# Shaping a nanobody against a LuxR-type helix-turn-helix domain

Target, an HTH luxR-type domain-containing protein from Actinomycetes: MPCGTSSSPVISQFARRAHSVIAHPGVKDLTEREGEVTAWVAAGLSNDEIAARLAISAETGRTHVSRAMLKLAARDRAQLVVFAMQSGLAPPM

Starting binder, a 121-residue nanobody: QVQLVESGGGLVQAGGSLRLSCAASGFTDSILGFRWYRQAPGKEREWVAAIELGTGDTYYADSVKGRFTISRDNAKNTVYLQMNSLKPEDTAVYYCNVLDIELIDSDEGYWGQGTQVTVSA

Predicted complex (target, then binder):
């Protein structure tokens, strides 16, 4: 049995992707903006902080968060954080 | 304050159909969409379907795709879940839920009392 394939970048990515694939199927339905907003929510930013980071109104930010909640089937903001972390979403650089 | 009333549940044989209704009352200008959840005895509540009001886009859990259809009646502020090809594993209390843009302020949202669906073999 080959057990000497350690340090392969493909193997490491596959393991991380396998962990991320446990995520909700709605992740594929997120827009780029909704994904960004979801990542910031998981990082603990408030709606006002997210809006400032993205140079959008607070109302627009809340709408993006709400759409992400709809697509990820999150009952509330706390559940959205859990689903975002399970999905491997990260805040943009 | 949104109030939700589910109806249309009942007893049906496997392979049959039911149509659930969710009538919303109260002010709903901030409602982004409607969702259906279900909970069987001894199980966790499970998401079933959702509809976004502005776009009409619909989303379904894999376990119900092709069998259930969520829709709305704009004139009556009512959302429906058409359930076809029902199976015993669909037996549950079905709950309607609204997704309010204000929900992101840590509210769980609004839930109805639920309507029982029982599918006999």
């Amino acid at each position: 049995m080959p057990c000497g394939t350690s340090s392969s970048p493909v193997i490491s990515q596959f393991a991380r992707r396998a962990h991320s694939v446990i995520a909700h199927p709605g992740v594929k339905d997120l827009t780029e903006r909704e994904g960004e907003v979801t990542a910031w929510v998981a990082a603990g930013l408030s709606n006002d902080e997210i809006a400032a980071r993205l140079a959008i109104s607070a109302e627009t930010g809340r709408t993006h968060v709400s759409r992400a909640m709809l697509k990820l089937a999150a009952r509330d903001r706390a559940q959205l954080v859990v689903f975002a972390m399970q999905s491997g979403l990260a805040p943009p650089m | 304050q949104v109030q939700l009333v589910e109806s249309g549940g009942g007893l049906v044989q496997a392979g049959g159909s039911l149509r659930l209704s969710c009538a919303a009352s109260g002010f709903t200008d901030s409602i982004l969409g409607f969702r259906w959840y279900r909970q069987a005895p001894g199980k966790e509540r499970e998401w079933v379907a959702a509809i976004e009001l502005g776009t009409g886009d619909t989303y379904y859990a894999d376990s119900v795709k092709g069998r259930f259809t969520i829709s709305r009646d704009n004139a009556k502020n009512t959302v429906y879940l058409q359930m076809n090809s029902l199976k015993p594993e669909d037996t549950a209390v079905y709950y309607c839920n609204v997704l309010d843009i204000e929900l992101i302020d840590s509210d769980e949202g609004y839930w109805g009392q639920g309507t029982q669906v029982t599918v006999s073999a």

The site centres on a helical stretch of the target, where Arg62, Arg67 and Lys71 accompany Val65, Ser66, Met69 and Leu70, and continues into the loop bearing Ala73, Ala74 and Arg75. It offers positive charge, nonpolar surface and exposed backbone. The nanobody meets it with all three CDR loops and several framework residues.

Nothing here is measured: the structures and all changes in binding come from computation. Numbering is sequential along each chain and follows no antibody scheme. Every mutation is in the binder, and each variant is compared with the reference, the best design up to that point.

## 1. Arg35Val and Ile104Phe

Should these mutations be adopted, the target is predicted to be held far more weakly. No reliable pose emerges. In the reference, CDR1 Arg35 hydrogen-bonds to the backbone of target Ala74 and Arg75, which valine's side chain cannot do. CDR3 Ile104 rests on target Arg62, Val65 and Ser66, where phenylalanine may be too bulky. Either could be responsible.

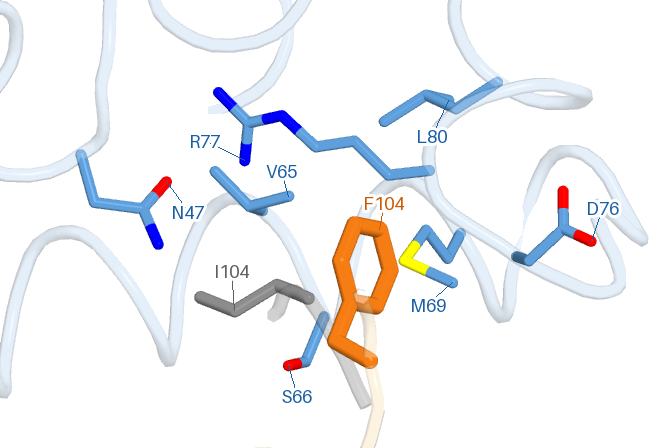
Ile104Phe overlaid on the reference pose near target Val65, Ser66 and Met69, with the old side chain gray, the new one orange and target residues blue. These views use one predicted model apiece and draw its polar contacts as dashes; the text goes by what most predictions agree on, which may be fewer bonds.

## 2. Glu52Asp and Leu99Ile

The modelled complex with these mutations is tighter. In CDR2, the shorter Asp52 keeps the salt bridge to target Arg67 but gives up contact with Leu70. In CDR3, Ile99 covers target Ser66, Met69 and Leu70, as leucine did. The contacts do not explain the gain. Both mutations enter the reference.

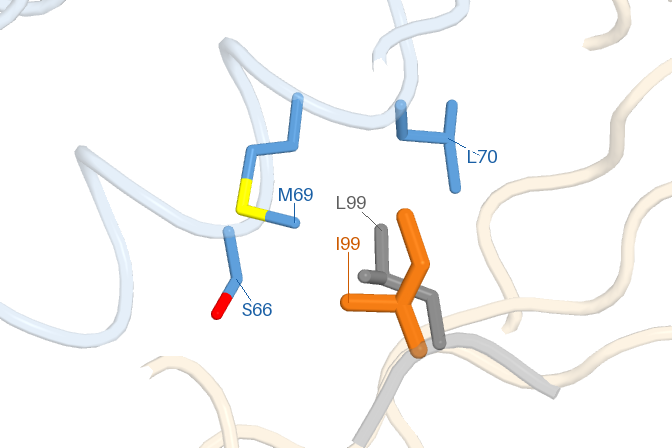
Leu99Ile beside target Ser66, Met69 and Leu70.

## 3. Tyr59Gln and Ile99Phe

The prediction for this pair is sharply reduced binding, with no dependable pose. CDR2 Tyr59 lies against target Asp29, Leu70 and Lys71, offering a broad ring that glutamine lacks. Phenylalanine at 99 may also crowd the helix that isoleucine fits against.

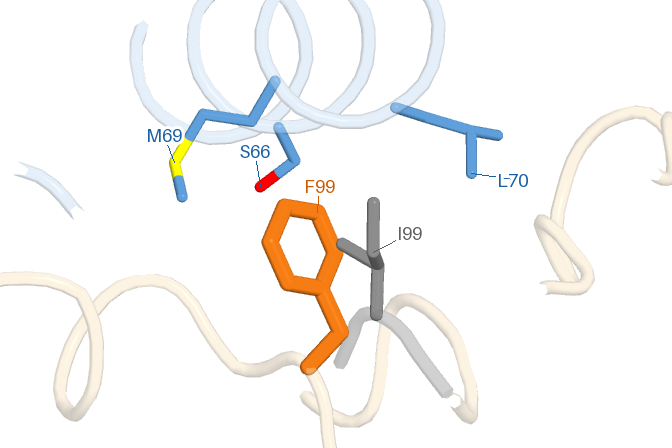
Ile99Phe with target Ser66, Met69 and Leu70.

## 4. Gly33Asp and Ile104Val

With these mutations, computed binding goes far down, and the binder cannot be placed with confidence. CDR1 Gly33 just grazes target Leu70, so aspartate may force a charge against a nonpolar side chain. Valine at 104 has one carbon fewer with which to cover the target helix.

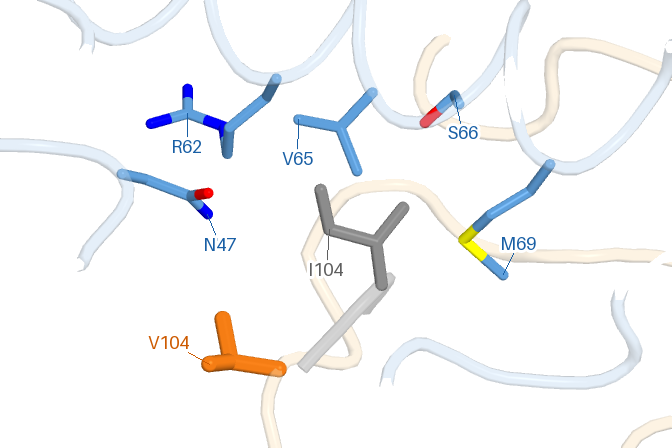
Ile104Val overlaid on the reference pose, near target Arg62, Val65 and Ser66.

## 5. Arg35Met and Gly54Glu

Should this pair be adopted, a weaker hold is expected. Met35 packs against target Leu70, Ala73 and Arg75 but forfeits arginine's backbone hydrogen bonds. CDR2 Glu54 forms a salt bridge with target Arg67, which glycine only brushed, while binder Glu102 loses its bridge to target Arg62. The new contacts apparently do not repay the losses.

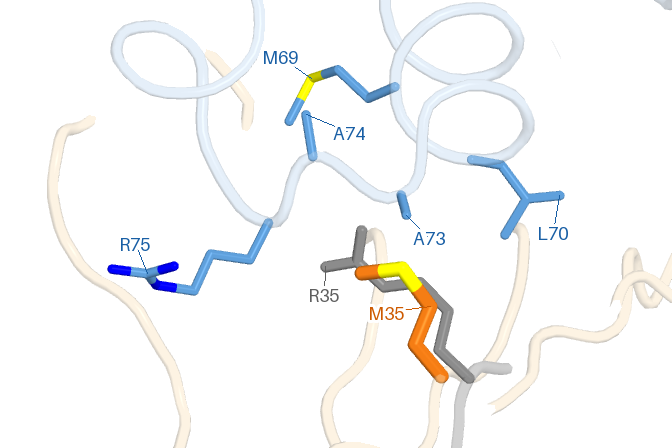
Arg35Met among target Leu70, Ala73, Ala74 and Arg75.

## 6. Ile99Asn and Glu102Gln

The complex bearing these mutations is predicted to be looser. Polar Asn99 only skims target Ser66, Met69 and Leu70, where isoleucine sat snugly. Neutral Gln102, also in CDR3, loses the salt bridge to target Arg62 and finds no lasting partner. Both losses plausibly contribute.

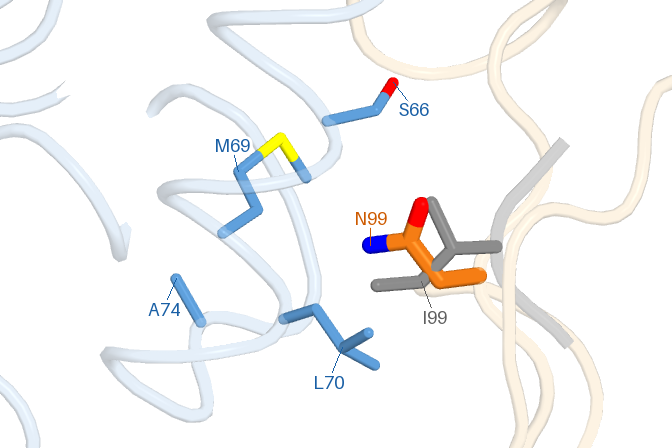
Ile99Asn facing target Ser66, Met69 and Leu70.

## 7. Arg35Phe and Tyr59Asp

Here the prediction is greatly reduced binding, without a trustworthy pose. Phenylalanine cannot reproduce Arg35's hydrogen bonds to the target loop. Aspartate might seem a good partner for target Lys71, but it removes the ring that covers Leu70 and brings negative charge toward target Asp29.

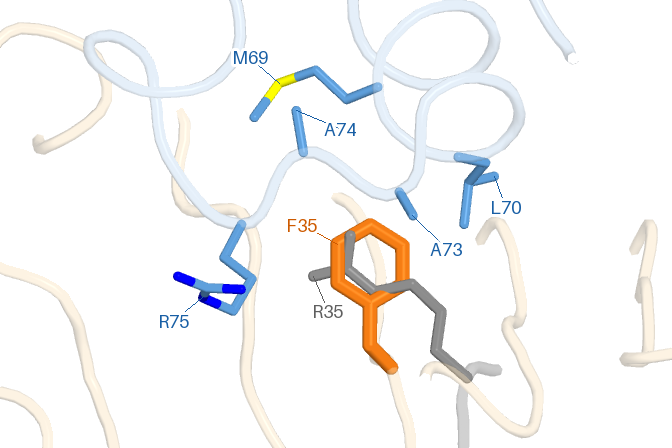
Arg35Phe near target Leu70, Ala74 and Arg75.

## 8. Ile101Val

With Ile101Val, computed binding stays about the same. Both side chains at this CDR3 position make only glancing contact with target Arg62, Thr63 and Ser66, so the extra carbon probably contributes little. The reference keeps isoleucine.

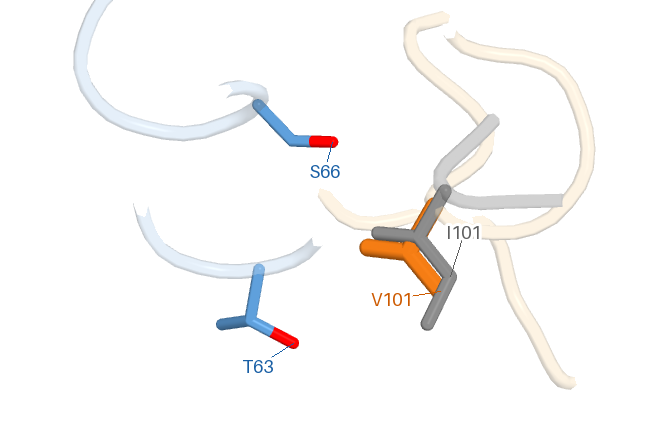
Ile101Val beside target Thr63 and Ser66.

## 9. Gly33Ala

Should Gly33Ala be adopted, the target is expected to be held more tightly. The added methyl group turns a faint touch on target Leu70 into real packing, probably filling a small gap. Binder Arg35 and Asp52 also settle against Leu70, although Ala50 leaves it and Tyr37 loses its hydrogen bond to the backbone of target Ala73. Ala33 joins the reference.

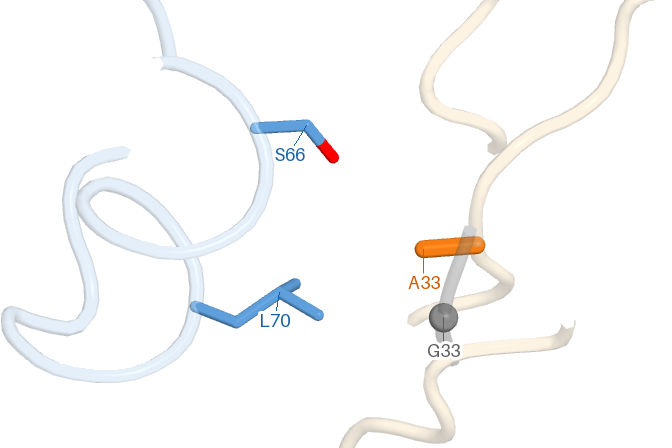
Gly33Ala next to target Ser66 and Leu70.

## 10. Thr55Leu and Tyr59Gln

The complex with this pair is predicted to be much looser, and its pose is unresolved. CDR2 Thr55 scarcely reaches target Arg67, whereas Tyr59 covers Leu70 and Lys71. Both variants containing Gln59 fare badly, which casts suspicion on losing the ring, though neither isolates that change.

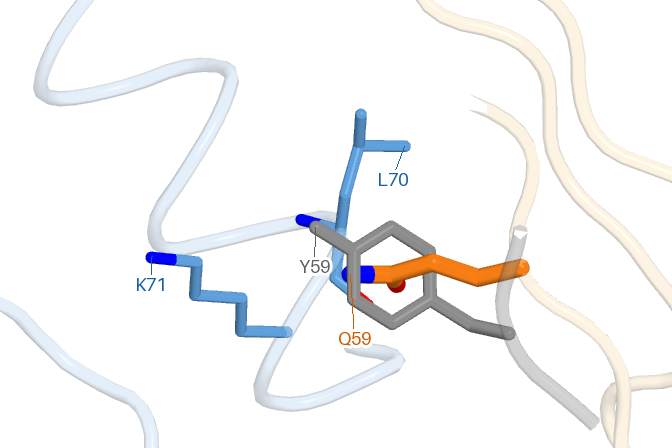
Tyr59Gln with target Leu70 and Lys71.

## 11. Asp100Ser and Ile101Val

The prediction for these CDR3 mutations is enhanced binding. Position 100 has no persistent target contact before or after, and Val101 meets target Arg62 as isoleucine now does. Nearby, binder Leu103 gains packing on target Asp76 and the Ile104 backbone bonds to target Arg77, while binder Asp105 loses its salt bridge to Arg77.

Valine alone was neutral on an earlier reference, so Ser100 may help by letting the loop resettle, but it is never tested alone. Both mutations are carried forward.

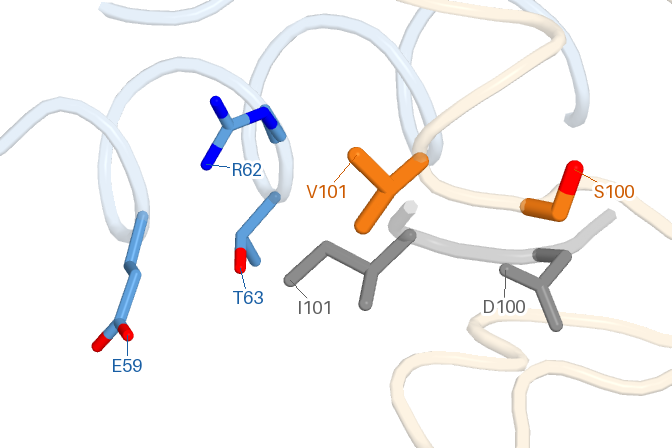
Ile101Val and Asp100Ser, with target Glu59, Arg62 and Thr63.

## 12. Leu32Trp and Arg35Glu

With these mutations, modelled binding drops steeply and no credible pose remains. Tryptophan may overfill the place of CDR1 Leu32 against target Arg62 and Ser66. Glutamate would seem to suit a basic site, but it cannot donate the hydrogen bonds that Arg35 gives the target backbone.

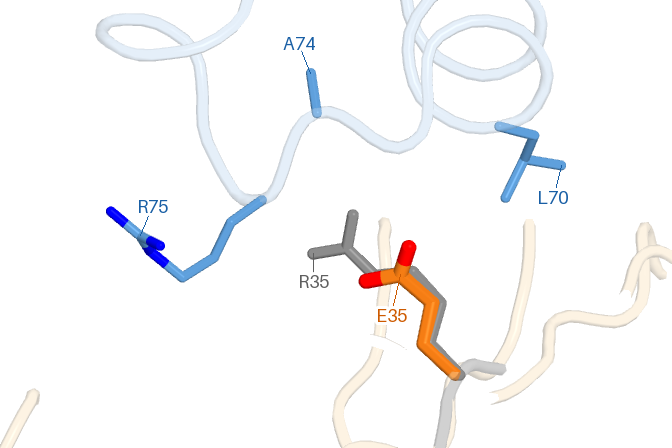
Arg35Glu overlaid on the reference pose, near target Leu70, Ala74 and Arg75.

## 13. Asp52Gly and Leu103Ser

Should these be adopted, a far weaker hold is predicted, with no convincing pose. Glycine removes the carboxylate that pairs with target Arg67, along with the side chain that touches Leu70. Serine offers little of the surface that Leu103 lays against target Asp76. Their separate costs are unknown.

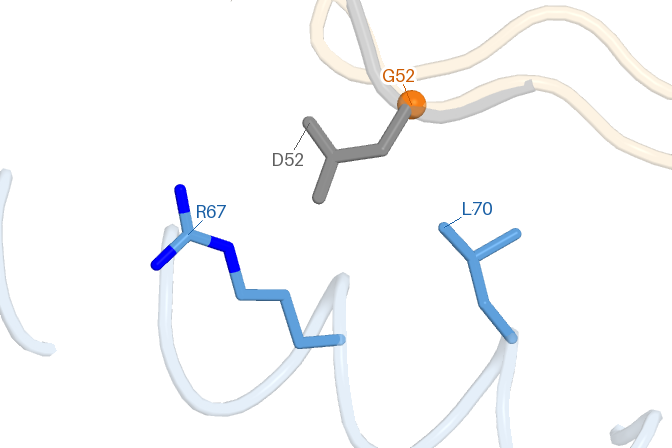
Asp52Gly overlaid on the reference pose, beside target Arg67 and Leu70.

## 14. Tyr59Arg and Asp105Leu

The modelled complex bearing this pair is much looser. Arg59 looks well connected: it retains packing on target Leu70 and Lys71, and adds a salt bridge to Asp29 and a hydrogen bond to the Lys71 backbone. CDR3 Leu105, however, trades aspartate's bonds with target Asn47 and Arg62 for packing on Asn47 and Arg77. Binder Ile104 and Asp107 also lose their hydrogen bonds to target Arg77, so disruption of this polar network may outweigh the gains.

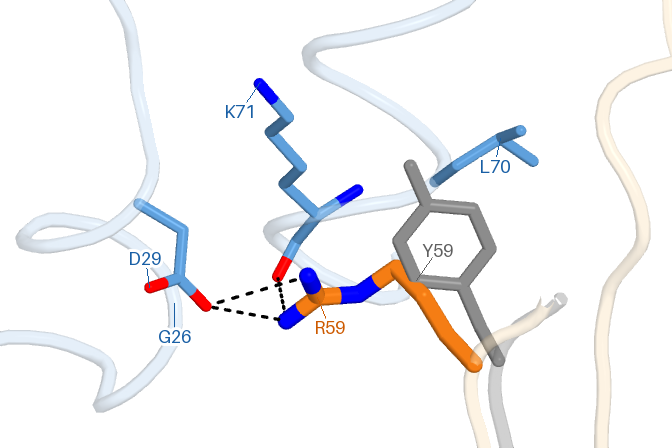
Tyr59Arg among target Asp29, Leu70 and Lys71.

## 15. Ile104Tyr

The prediction for Ile104Tyr is severely reduced binding. Ile104 packs against target Arg62, Val65 and Ser66 while its backbone bonds to Asn47 and Arg77. Tyr104 keeps no stable contact, and binder Ile99 comes away from target Ser66 and Leu70. This single mutation suggests that a large polar ring does not fit and displaces CDR3.

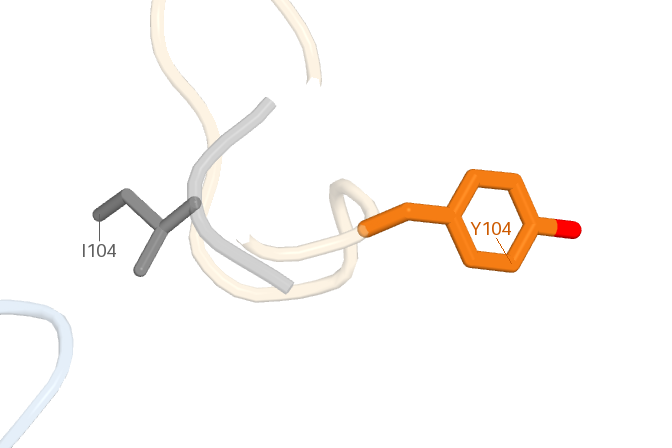
Ile104Tyr with the old binder overlaid on the new pose, where no target residue is near enough to draw.

## 16. Ile99Leu and Ile104Ser

With this pair, computed binding goes down. Leu99 keeps only Met69 of isoleucine's three target partners. Ser104 merely brushes target Asn47 and Arg62, and the backbone hydrogen bonds disappear. Leucine reached all three partners in the starting design, so its retreat may reflect a loop loosened by the small, polar serine.

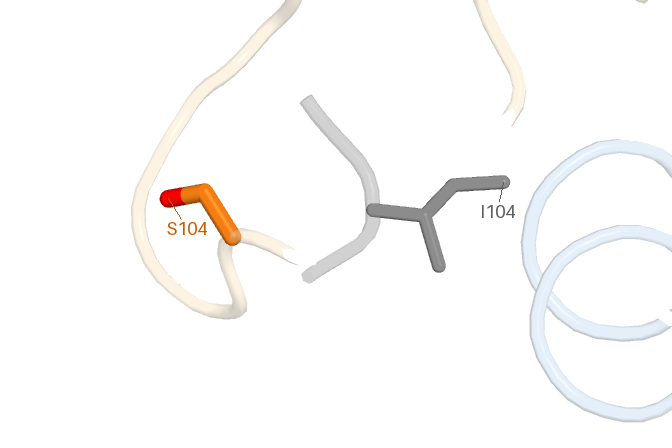
Ile104Ser with the old binder overlaid on the new pose, with no target residue close enough to show.

## 17. Asp107Lys

Should Asp107Lys be adopted, the target is expected to be held more weakly. CDR3 Asp107 sits near the like charge of target Asp76, so lysine might seem attractive. Yet aspartate also hydrogen-bonds to the backbone of target Arg77, and Lys107 finds no lasting contact. That bond appears to be worth more than relief from the repulsion.

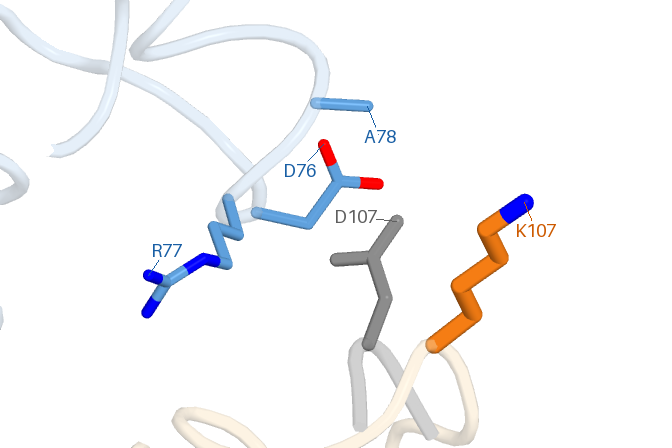
Asp107Lys near target Asp76, Arg77 and Ala78.

## The final design and what the target favors

The best design is variant 11, carrying Gly33Ala, Glu52Asp, Leu99Ile, Asp100Ser and Ile101Val. It is predicted to bind far better than the start, with a confidently modelled interface.

Final sequence: QVQLVESGGGLVQAGGSLRLSCAASGFTDSILAFRWYRQAPGKEREWVAAIDLGTGDTYYADSVKGRFTISRDNAKNTVYLQMNSLKPEDTAVYYCNVISVELIDSDEGYWGQGTQVTVSA

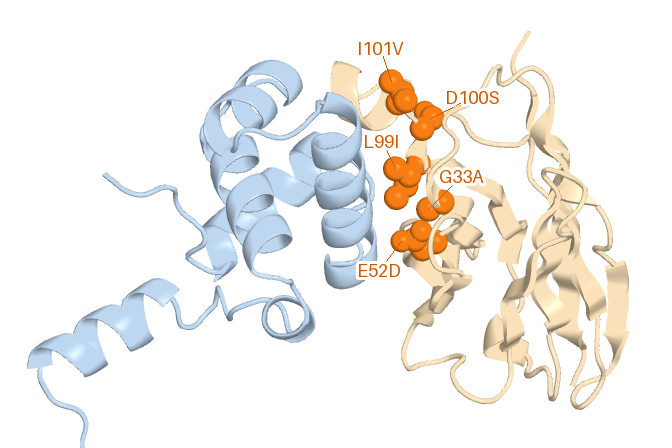
The whole final complex, with the target pale blue, the binder pale orange and side chains that differ from the start as orange spheres.

The predictions favor closely fitted nonpolar side chains along the target helix: binder Ala33 and Ile99 around target Leu70, and Ile104 against target Arg62, Val65 and Ser66. They also favor keeping the binder's Tyr59 ring over target Leu70 and Lys71. Binder position 101 accepts isoleucine or valine.

Around this core, they favor specific polar partners: binder Arg35 for the backbone of target Ala74 and Arg75, Asp52 for target Arg67, Asp105 for target Asn47 and Arg62, and Asp107 for the backbone of target Arg77. The evidence is most direct at binder positions 33, 104 and 107, where single mutations change the outcome; elsewhere it rests on pairs.

The predictions discourage aromatic or small polar residues at binder positions 99 and 104, and charge swaps that sacrifice a hydrogen bond to the target backbone. Although the site is basic, the charges they favor are those placed to meet a particular partner.